# A three-helix minibinder against molybdenum cofactor guanylyltransferase

We start with a 65-residue minibinder that lays its first two helices against the target, molybdenum cofactor guanylyltransferase.

Target sequence: MTAFTGVILAGGQGSRMGGQDKGLLIMRGEPLYQHVLQRLRPQVDIVLISANRNIDHYQLSGCQVVTDSIKDYPGPLAGMLSGLRNSPTEWVVFCACDTPNIPGDLVARLWQQRNNALVVWVKSSQRDHPTLALMNKAIADDLEAWLMRGERRLMQFMREHGGHSVSFSDPESAFSNINTPDDLVEQEKS

Starting design: QSAELRLLASIFDRMSPEQRQAFREFRDRMYERQARPGSPPSEADRDEQLAFARALRAEVDAEEQ

Predicted complex (target, then binder):
């Protein structure tokens, strides 16, 4: 039975939310990242949180918090590298903190459809969701080299390492990101 | 990198199904203890987690003999 580490990516910028930490925005009485945690925790053996600010707040979850070794790098790649390096398991699933409605069988479907690839990501009916991804630790050195060259394109990295998408027929709302105050209002109607 | 995560990394692929279940049950108890907002994890909670990982490694290593 394959062991999995889940990594919640909470290091993203919150520019649409005025620079605030998006993972700590309150939705239905709980921080946004907690909604992701509640859905991810049953699917994995251990959860880490990738964050570079508000570390004390994220530690309230009881999850270990990992920080980027590469400072001020835009986008999710530095947090993914930190997750791979700190994972106690070979297989790691990443979830952005702004996807609070992920399916309860996300990891199982990514695993079953990986077709021997070391990296796969979610594709919904409408688009790719590269921050919802399954990766093997074996690609960590390649990811680090990618970052050191200044490369930033996550999907290009994944494709160049034999990765492919996995199609999810779930309603698009399962993969909706919370980016603006209006998005929070819409989620509270659910 | 935390000492707990390094210990777990050294044994995760070698755990029996029973040992893996014991780890998951310990994890769930720690999450339930910390489910109430506003109660930060204590130093004792972190010590307990490390002690559990150490004991689990000793058990895994002993069963490989």
């Amino acid at each position: 039975m394959t062991a999995f580490t889940g990594v919640i990516l909470a290091g993203g910028q919150g520019s649409r939310m005025g620079g605030q930490d998006k993972g700590l925005l309150i939705m239905r009485g709980e921080p946004l990242y907690q909604h992701v945690l509640q859905r991810l925790r049953p699917q994995v053996d251990i959860v880490l949180i990738s964050a570079n600010r508000n570390i004390d707040h994220y530690q309230l979850s009881g999850c270990q918090v990992v920080t980027d070794s590469i400072k001020d790098y835009p986008g999710p790649l530095a947090g993914m590298l930190s997750g791979l390096r700190n994972s106690p398991t070979e297989w790691v699933v990443f979830c952005a903190c702004d996807t609070p409605n992920i399916p309860g069988d996300l990891v199982a479907r990514l695993w079953q459809q990986r077709n021997n690839a070391l990296v796969v990501w979610v594709k919904s009916s409408q688009r790719d969701h590269p921050t919802l991804a399954l990766m093997n630790k074996a690609i960590a050195d390649d990811l680090e080299a990618w970052l050191m060259r200044g490369e930033r394109r996550l999907m290009q990295f994944m494709r160049e390492h034999g990765g492919h998408s996995v199609s999810f027929s779930d309603p698009e709302s399962a993969f909706s990101n919370i980016n603006t105050p209006d998005d929070l209002v819409e989620q509270e109607k659910s | 990198q935390s000492a707990e995560l390094r210990l777990l990394a050294s044994i995760f692929d070698r755990m029996s199904p029973e040992q893996r279940q014991a780890f998951r049950e310990f994890r769930d108890r720690m999450y339930e203890r910390q489910a109430r907002p506003g109660s930060p994890p204590s130093e004792a909670d972190r010590d307990e987690q490390l002690a559990f990982a150490r004991a689990l490694r000793a058990e895994v290593d002993a069963e490989e003999q």

Every structure and outcome we discuss is computed from a predicted interface, not measured. Residues belong to the binder unless I call them the target's.

On helix 1, Leu5, Ala9 and Phe12 gather around target Pro88, while Ser2 and Glu4 hydrogen-bond to target Gln64. Helix 2 presents Arg20, Arg24 and Arg27 around target Asp45 and rests Tyr31 on target Arg41 and Cys63. Further along, Pro40 and Pro41 meet target Leu60.

We compare each mutant with the working design, the best so far, which begins as this one.

## Along helices 1 and 2

We begin with alanine in place of Arg24 and aspartate in place of Tyr31. This mutant comes out far behind in the prediction, with no reliable pose. Alanine cannot keep the salt bridge to target Asp45 or the hydrogen bond to the backbone of target Val44, and aspartate has no ring to lay on target Arg41. Either loss could be responsible.

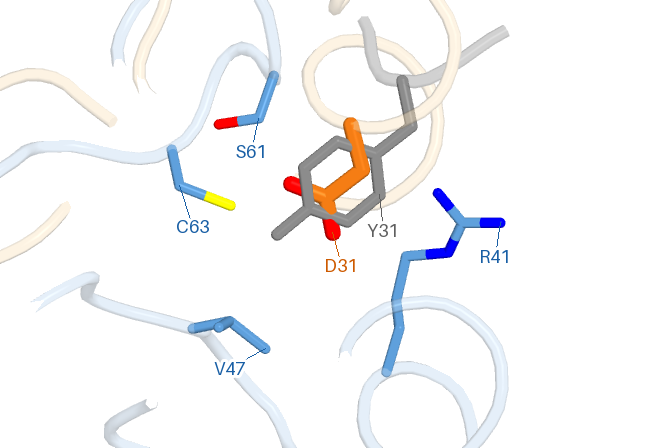
Aspartate in place of Tyr31, overlaid on the earlier pose near target Arg41 and Cys63, with the old side chain gray, the new one orange and target residues blue. Here and below, any dashes link polar atoms that lie close in one sampled model; the description keeps to bonds found in a majority of the models.

Next, take aspartate in place of Glu4 and phenylalanine in place of Leu8. The pair is predicted to bind much worse, and its placement is uncertain. The shorter acid may fall short of target Gln64, or the ring may fit poorly where leucine only grazes target Ile46 and Pro88.

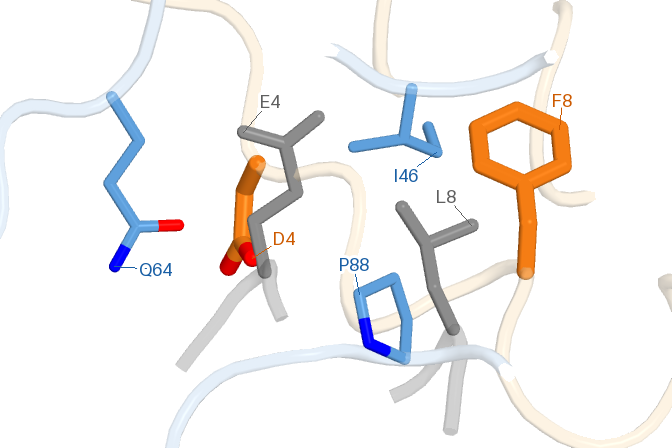
Aspartate in place of Glu4 and phenylalanine in place of Leu8, with target Ile46, Gln64 and Pro88.

Now consider aspartate in place of Glu32. This edit is expected to enhance affinity, and it enters the working design. Glutamate has no lasting contact here, whereas aspartate forms a salt bridge with target Arg41. Neighboring Tyr31 also gains packing on target Val47 and Gly62 and a hydrogen bond to that valine's backbone. The charge is unchanged, so the shorter side chain probably positions it better.

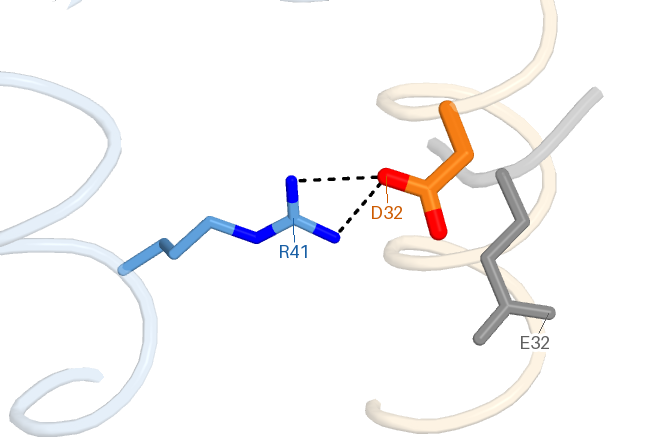
Aspartate in place of Glu32, with target Arg41.

Back on helix 1, we put phenylalanine in place of Leu5, isoleucine in place of Leu8 and asparagine in place of Phe12. The combination is predicted to be strongly deleterious, leaving no dependable pose. All the original side chains pack on target Pro88. Reshaping the leucines while making the aromatic position small and polar plausibly disrupts that hydrophobic cluster, though we cannot single out one edit.

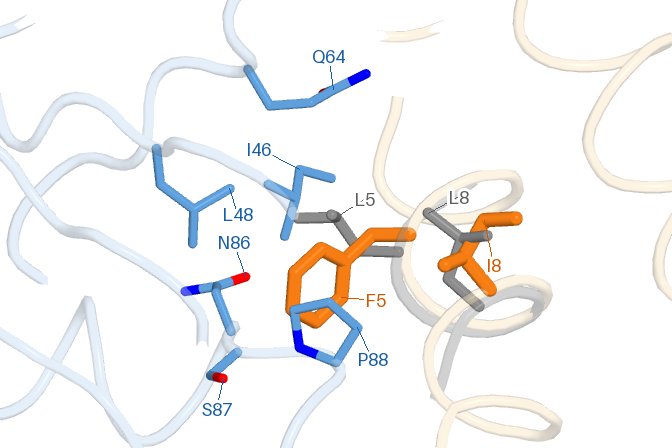
Phenylalanine in place of Leu5 and isoleucine in place of Leu8, overlaid on the earlier pose near target Ile46, Leu48 and Pro88.

## The amino terminus and the loop after helix 2

What about methionine in place of Gln1? It is predicted to be neutral, so the working design stands. Methionine still packs on target Asn86, but a backbone hydrogen bond to it disappears. Elsewhere, Asp28 gains packing on target Arg41 and Gln34 loses it on target Leu60, changes that may roughly cancel.

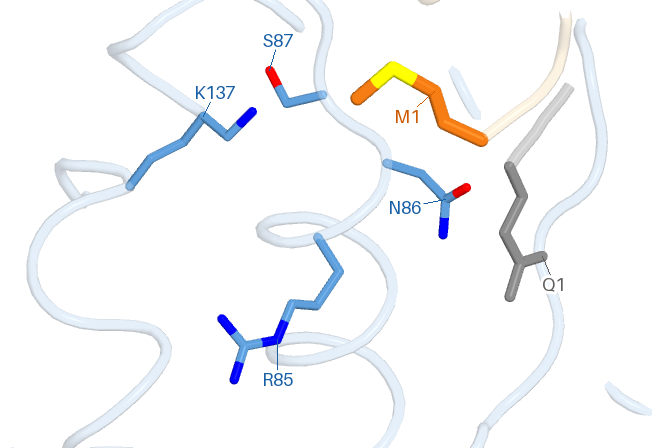
Methionine in place of Gln1, with target Arg85, Asn86 and Ser87.

In the loop, we try valine in place of Gln34. The mutant is predicted to bind far worse and finds no convincing pose. In this working design, glutamine lies along target Leu60, Ser61 and Gly62, a stretch that short, branched valine may be unable to cover.

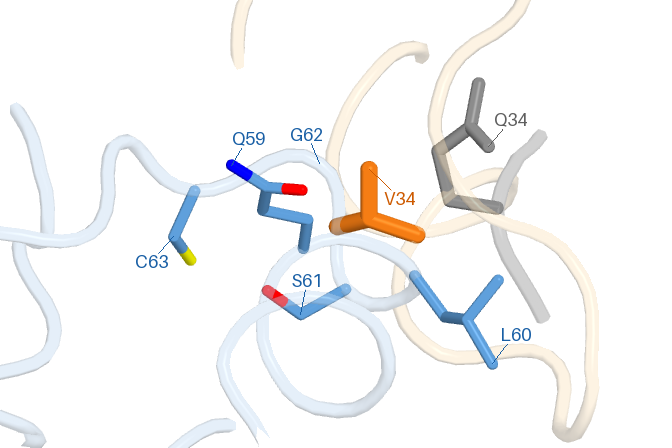
Valine in place of Gln34, overlaid on the earlier pose near target Leu60, Ser61 and Gly62.

Now we combine methionine in place of Gln1, glutamate in place of Ala3 and arginine in place of Gln49. This mutant comes out ahead in the prediction, and we carry all three edits forward. The contacts do not explain why. Methionine behaves as before, glutamate makes no stable contact, and arginine only brushes target Gly62, whose backbone Gln49 hydrogen-bonds. Leu8 also loses its packing on target Pro88, as does Gln34 on target Leu60 and Ser61. Since methionine alone is neutral in the prediction, the gain seems to need at least one of the other edits.

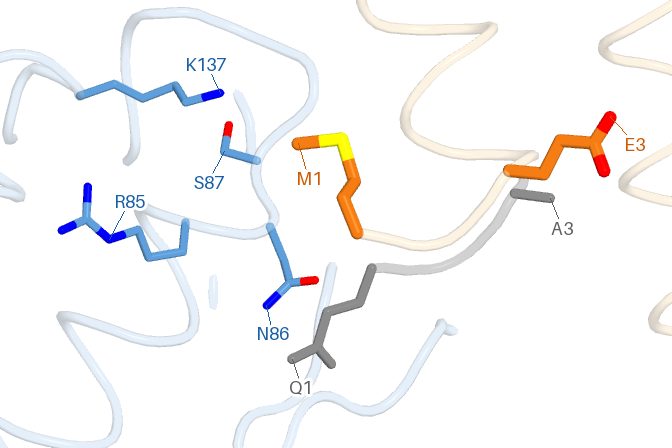
Methionine in place of Gln1 and glutamate in place of Ala3, with target Arg85, Asn86 and Ser87.

## Around target Asp45 and Leu60

Our next mutant has leucine in place of Arg24, asparagine in place of Arg33 and serine in place of Arg46. It is expected to reduce affinity sharply, and no trustworthy pose emerges. Arg33 and Arg46 hardly reach the target, so suspicion falls on losing Arg24 and its salt bridge to target Asp45. Still, the mutant also sheds considerable positive charge overall.

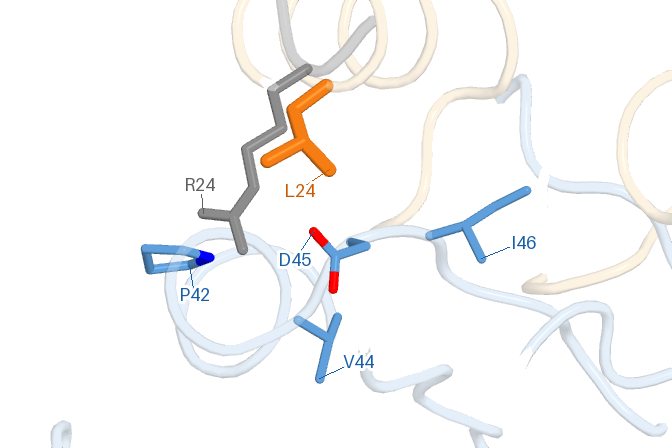
Leucine in place of Arg24, overlaid on the earlier pose near target Val44 and Asp45.

Then comes methionine in place of Phe12, which is predicted to bind worse. Methionine keeps the packing on target Asp45, Pro88 and Thr89 and adds target Ala3. But Phe23 moves from target Ile46 to target Asp45, Tyr31 loses its packing on target Val47, and Asp28 loses a backbone hydrogen bond to target Arg41. The cost may lie in this resettling of helix 2.

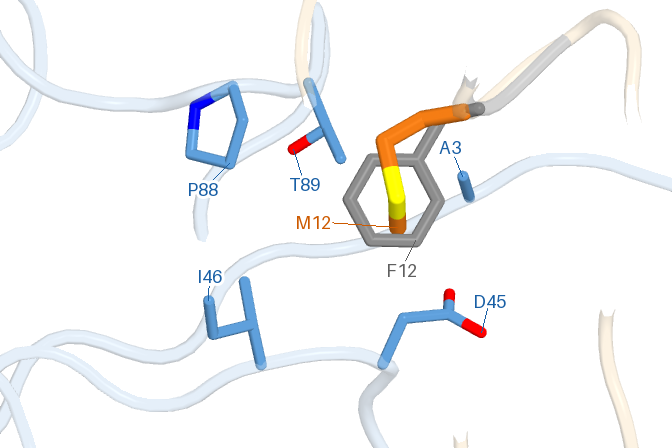
Methionine in place of Phe12, with target Ala3, Asp45, Pro88 and Thr89.

With glutamine in place of Ser39, the mutant comes out behind in the prediction. Either side chain merely skims target Leu60, so the effect is probably indirect. Asp28 and Tyr31 lose the same contacts as in the previous mutant, and Pro41 slips off target Leu60.

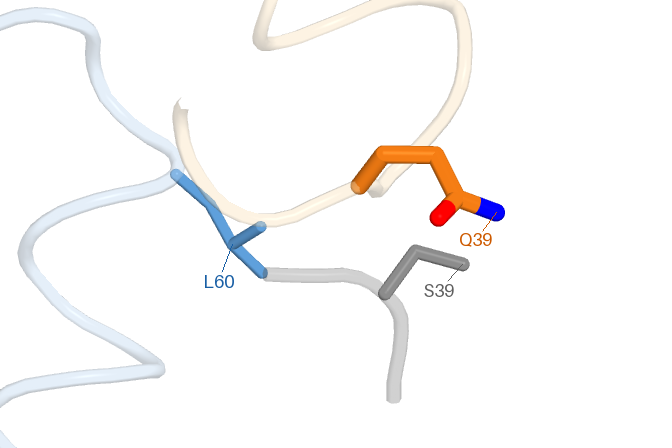
Glutamine in place of Ser39 beside target Leu60, with the old binder overlaid on the new pose.

Next we put tyrosine in place of Met1, phenylalanine in place of Arg27 and leucine in place of Pro40. The prediction puts this mutant far behind, without a credible pose. Arg27 hydrogen-bonds to the backbone of target Arg41, Val44 and Asp45, which a phenyl ring cannot do. That is the likeliest cause, although the other edits may contribute.

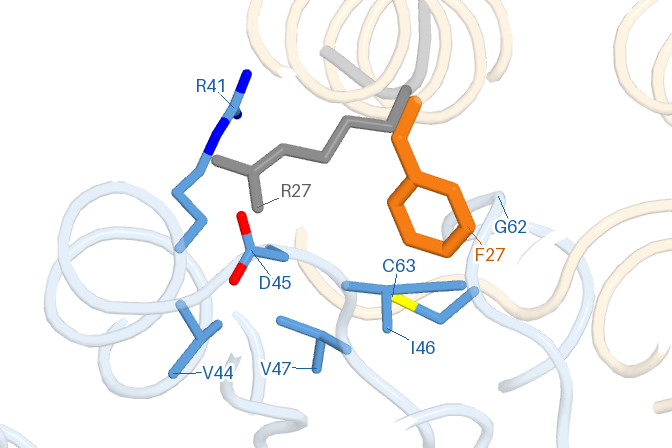
Phenylalanine in place of Arg27, overlaid on the earlier pose near target Arg41, Val44 and Asp45.

## Around target Pro88 and the interface rim

Consider arginine in place of Leu5 with glutamate in place of Ser39. Together they are predicted to be highly deleterious, and the pose becomes unreliable. Leucine nestles among target Leu48, Gln64, Asn86 and Pro88, where a long, charged side chain would probably be hard to accommodate. Yet position 39 has already proved sensitive, so it may share the blame.

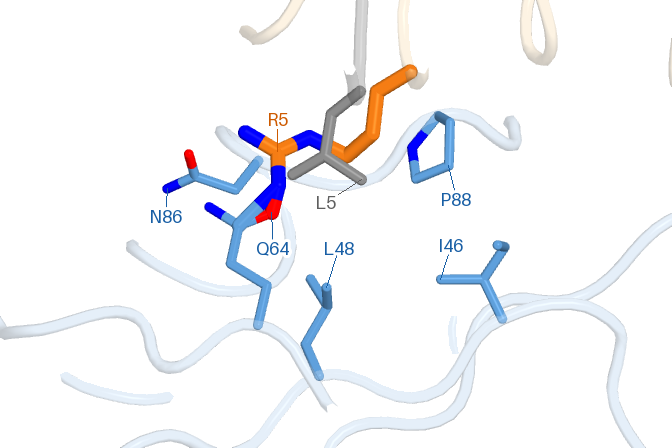
Arginine in place of Leu5, with target Leu48, Gln64, Asn86 and Pro88.

Now take proline in place of Met1, valine in place of Leu5 and leucine in place of Arg20. This mutant is predicted to bind much worse, and the pose shifts. Proline leaves target Asn86, and valine packs only on target Pro88. Leucine still touches target Met1, but loses arginine's salt bridge to target Asp45 and its hydrogen bonds to the backbone of target Met1 and Thr2. Ser2 and Glu4 also release target Gln64, so the damage looks widespread.

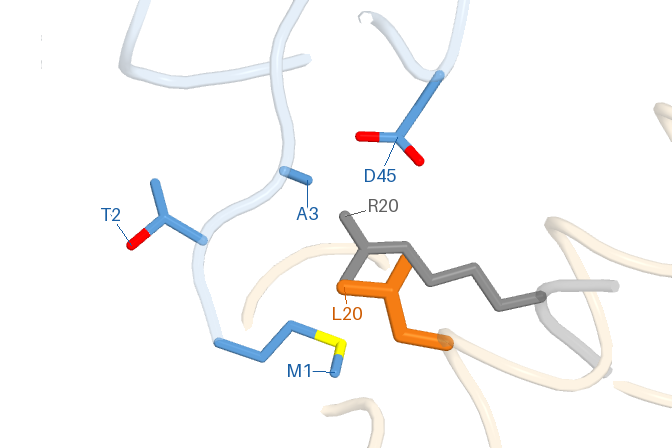
Leucine in place of Arg20, with target Met1, Thr2, Ala3 and Asp45.

We turn to valine in place of Leu7 and alanine in place of Pro41. The pair is predicted to be beneficial, and both edits join the working design. Position 7 has no steady contact before or after, and alanine gives up proline's packing on target Gln59 and Leu60. The contacts therefore offer no explanation, though an effect on the binder's own fold is possible.

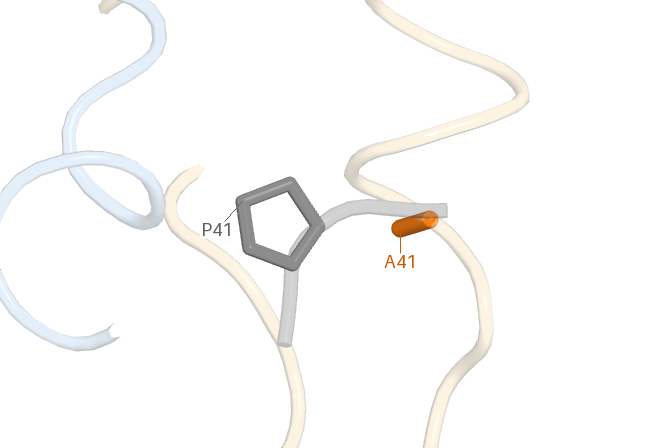
Alanine in place of Pro41, with the old binder overlaid on the new pose and no target residue near enough to draw.

Here is methionine in place of Phe12, alanine in place of Gln21 and valine in place of Gln34. The mutant comes out about level in the prediction, and we keep the working design. Methionine preserves the packing on target Asp45, Pro88 and Thr89, this time without the helix 2 losses seen earlier, though Arg20 leaves target Ala3. Position 21 stays out of contact. Gln34 by now only grazes the target, which may be why valine is tolerated. Evidently, an edit's predicted cost can depend on the surrounding sequence.

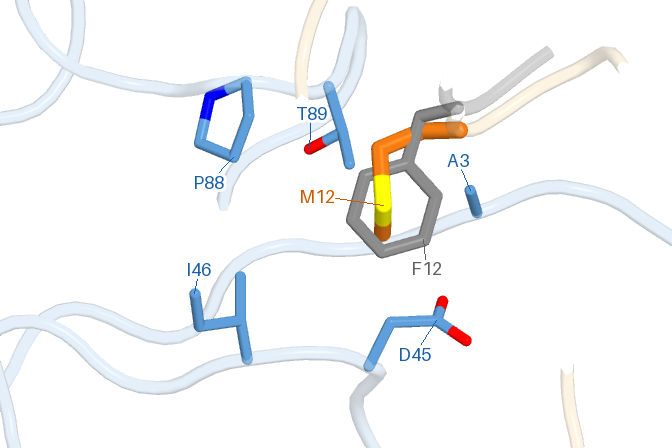
Methionine in place of Phe12, with target Asp45, Pro88 and Thr89.

Now we put aspartate in place of Met1, phenylalanine in place of Leu8 and tryptophan in place of Met30. These edits are expected to reduce affinity greatly. Aspartate abandons target Asn86, Asp28 loses its backbone hydrogen bond to target Arg41, and neither new ring adds real packing. Phenylalanine at position 8 has now appeared in two poorly faring mutants, but never alone.

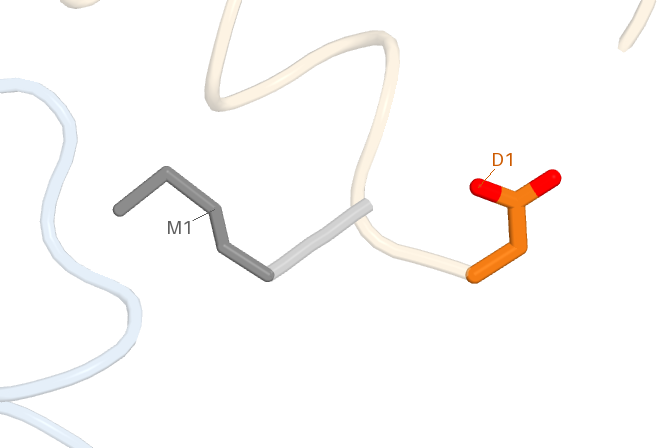
Aspartate in place of Met1, with the old binder overlaid on the new pose and no target residue near enough to draw.

## The whole interface

The best design overall carries Met1, Glu3, Val7, Asp32, Ala41 and Arg49. It is predicted to bind far better than the starting design, and its interface is modelled with confidence.

Final design: MSEELRVLASIFDRMSPEQRQAFREFRDRMYDRQARPGSPASEADRDERLAFARALRAEVDAEEQ

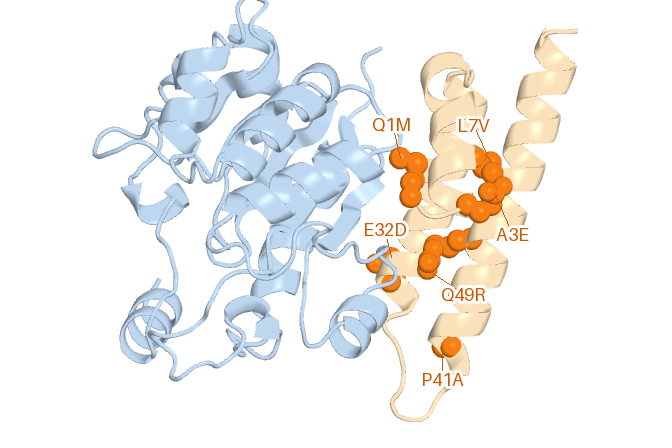
The final complex, with the target pale blue, the binder pale orange and side chains that differ from the start as orange spheres.

So what does this target want? The predictions favor a hydrophobic face against target Pro88, built from Leu5, Ala9 and Phe12, with methionine at position 12 tolerated in one setting. Beside it, they keep polar Ser2 and Glu4 for target Gln64, and methionine or glutamine at position 1 against target Asn86.

On helix 2, they favor arginines at positions 20, 24 and 27, whose charge and hydrogen-bond donors suit target Asp45 and the nearby backbone. Phe23 covers target Ile46, while Tyr31 both packs and hydrogen-bonds at target Val47. Short acids at positions 28 and 32 pair with target Arg41, and Asp32 is the one edit predicted to help on its own.

The predictions argue against removing those arginines or Tyr31, replacing Leu5, or adding bulk at position 8, although that evidence comes from combined edits. They also disfavor lengthening Ser39. Packing on target Leu60 appears dispensable in the final design, but edits near that rim need judging in the sequence that will carry them.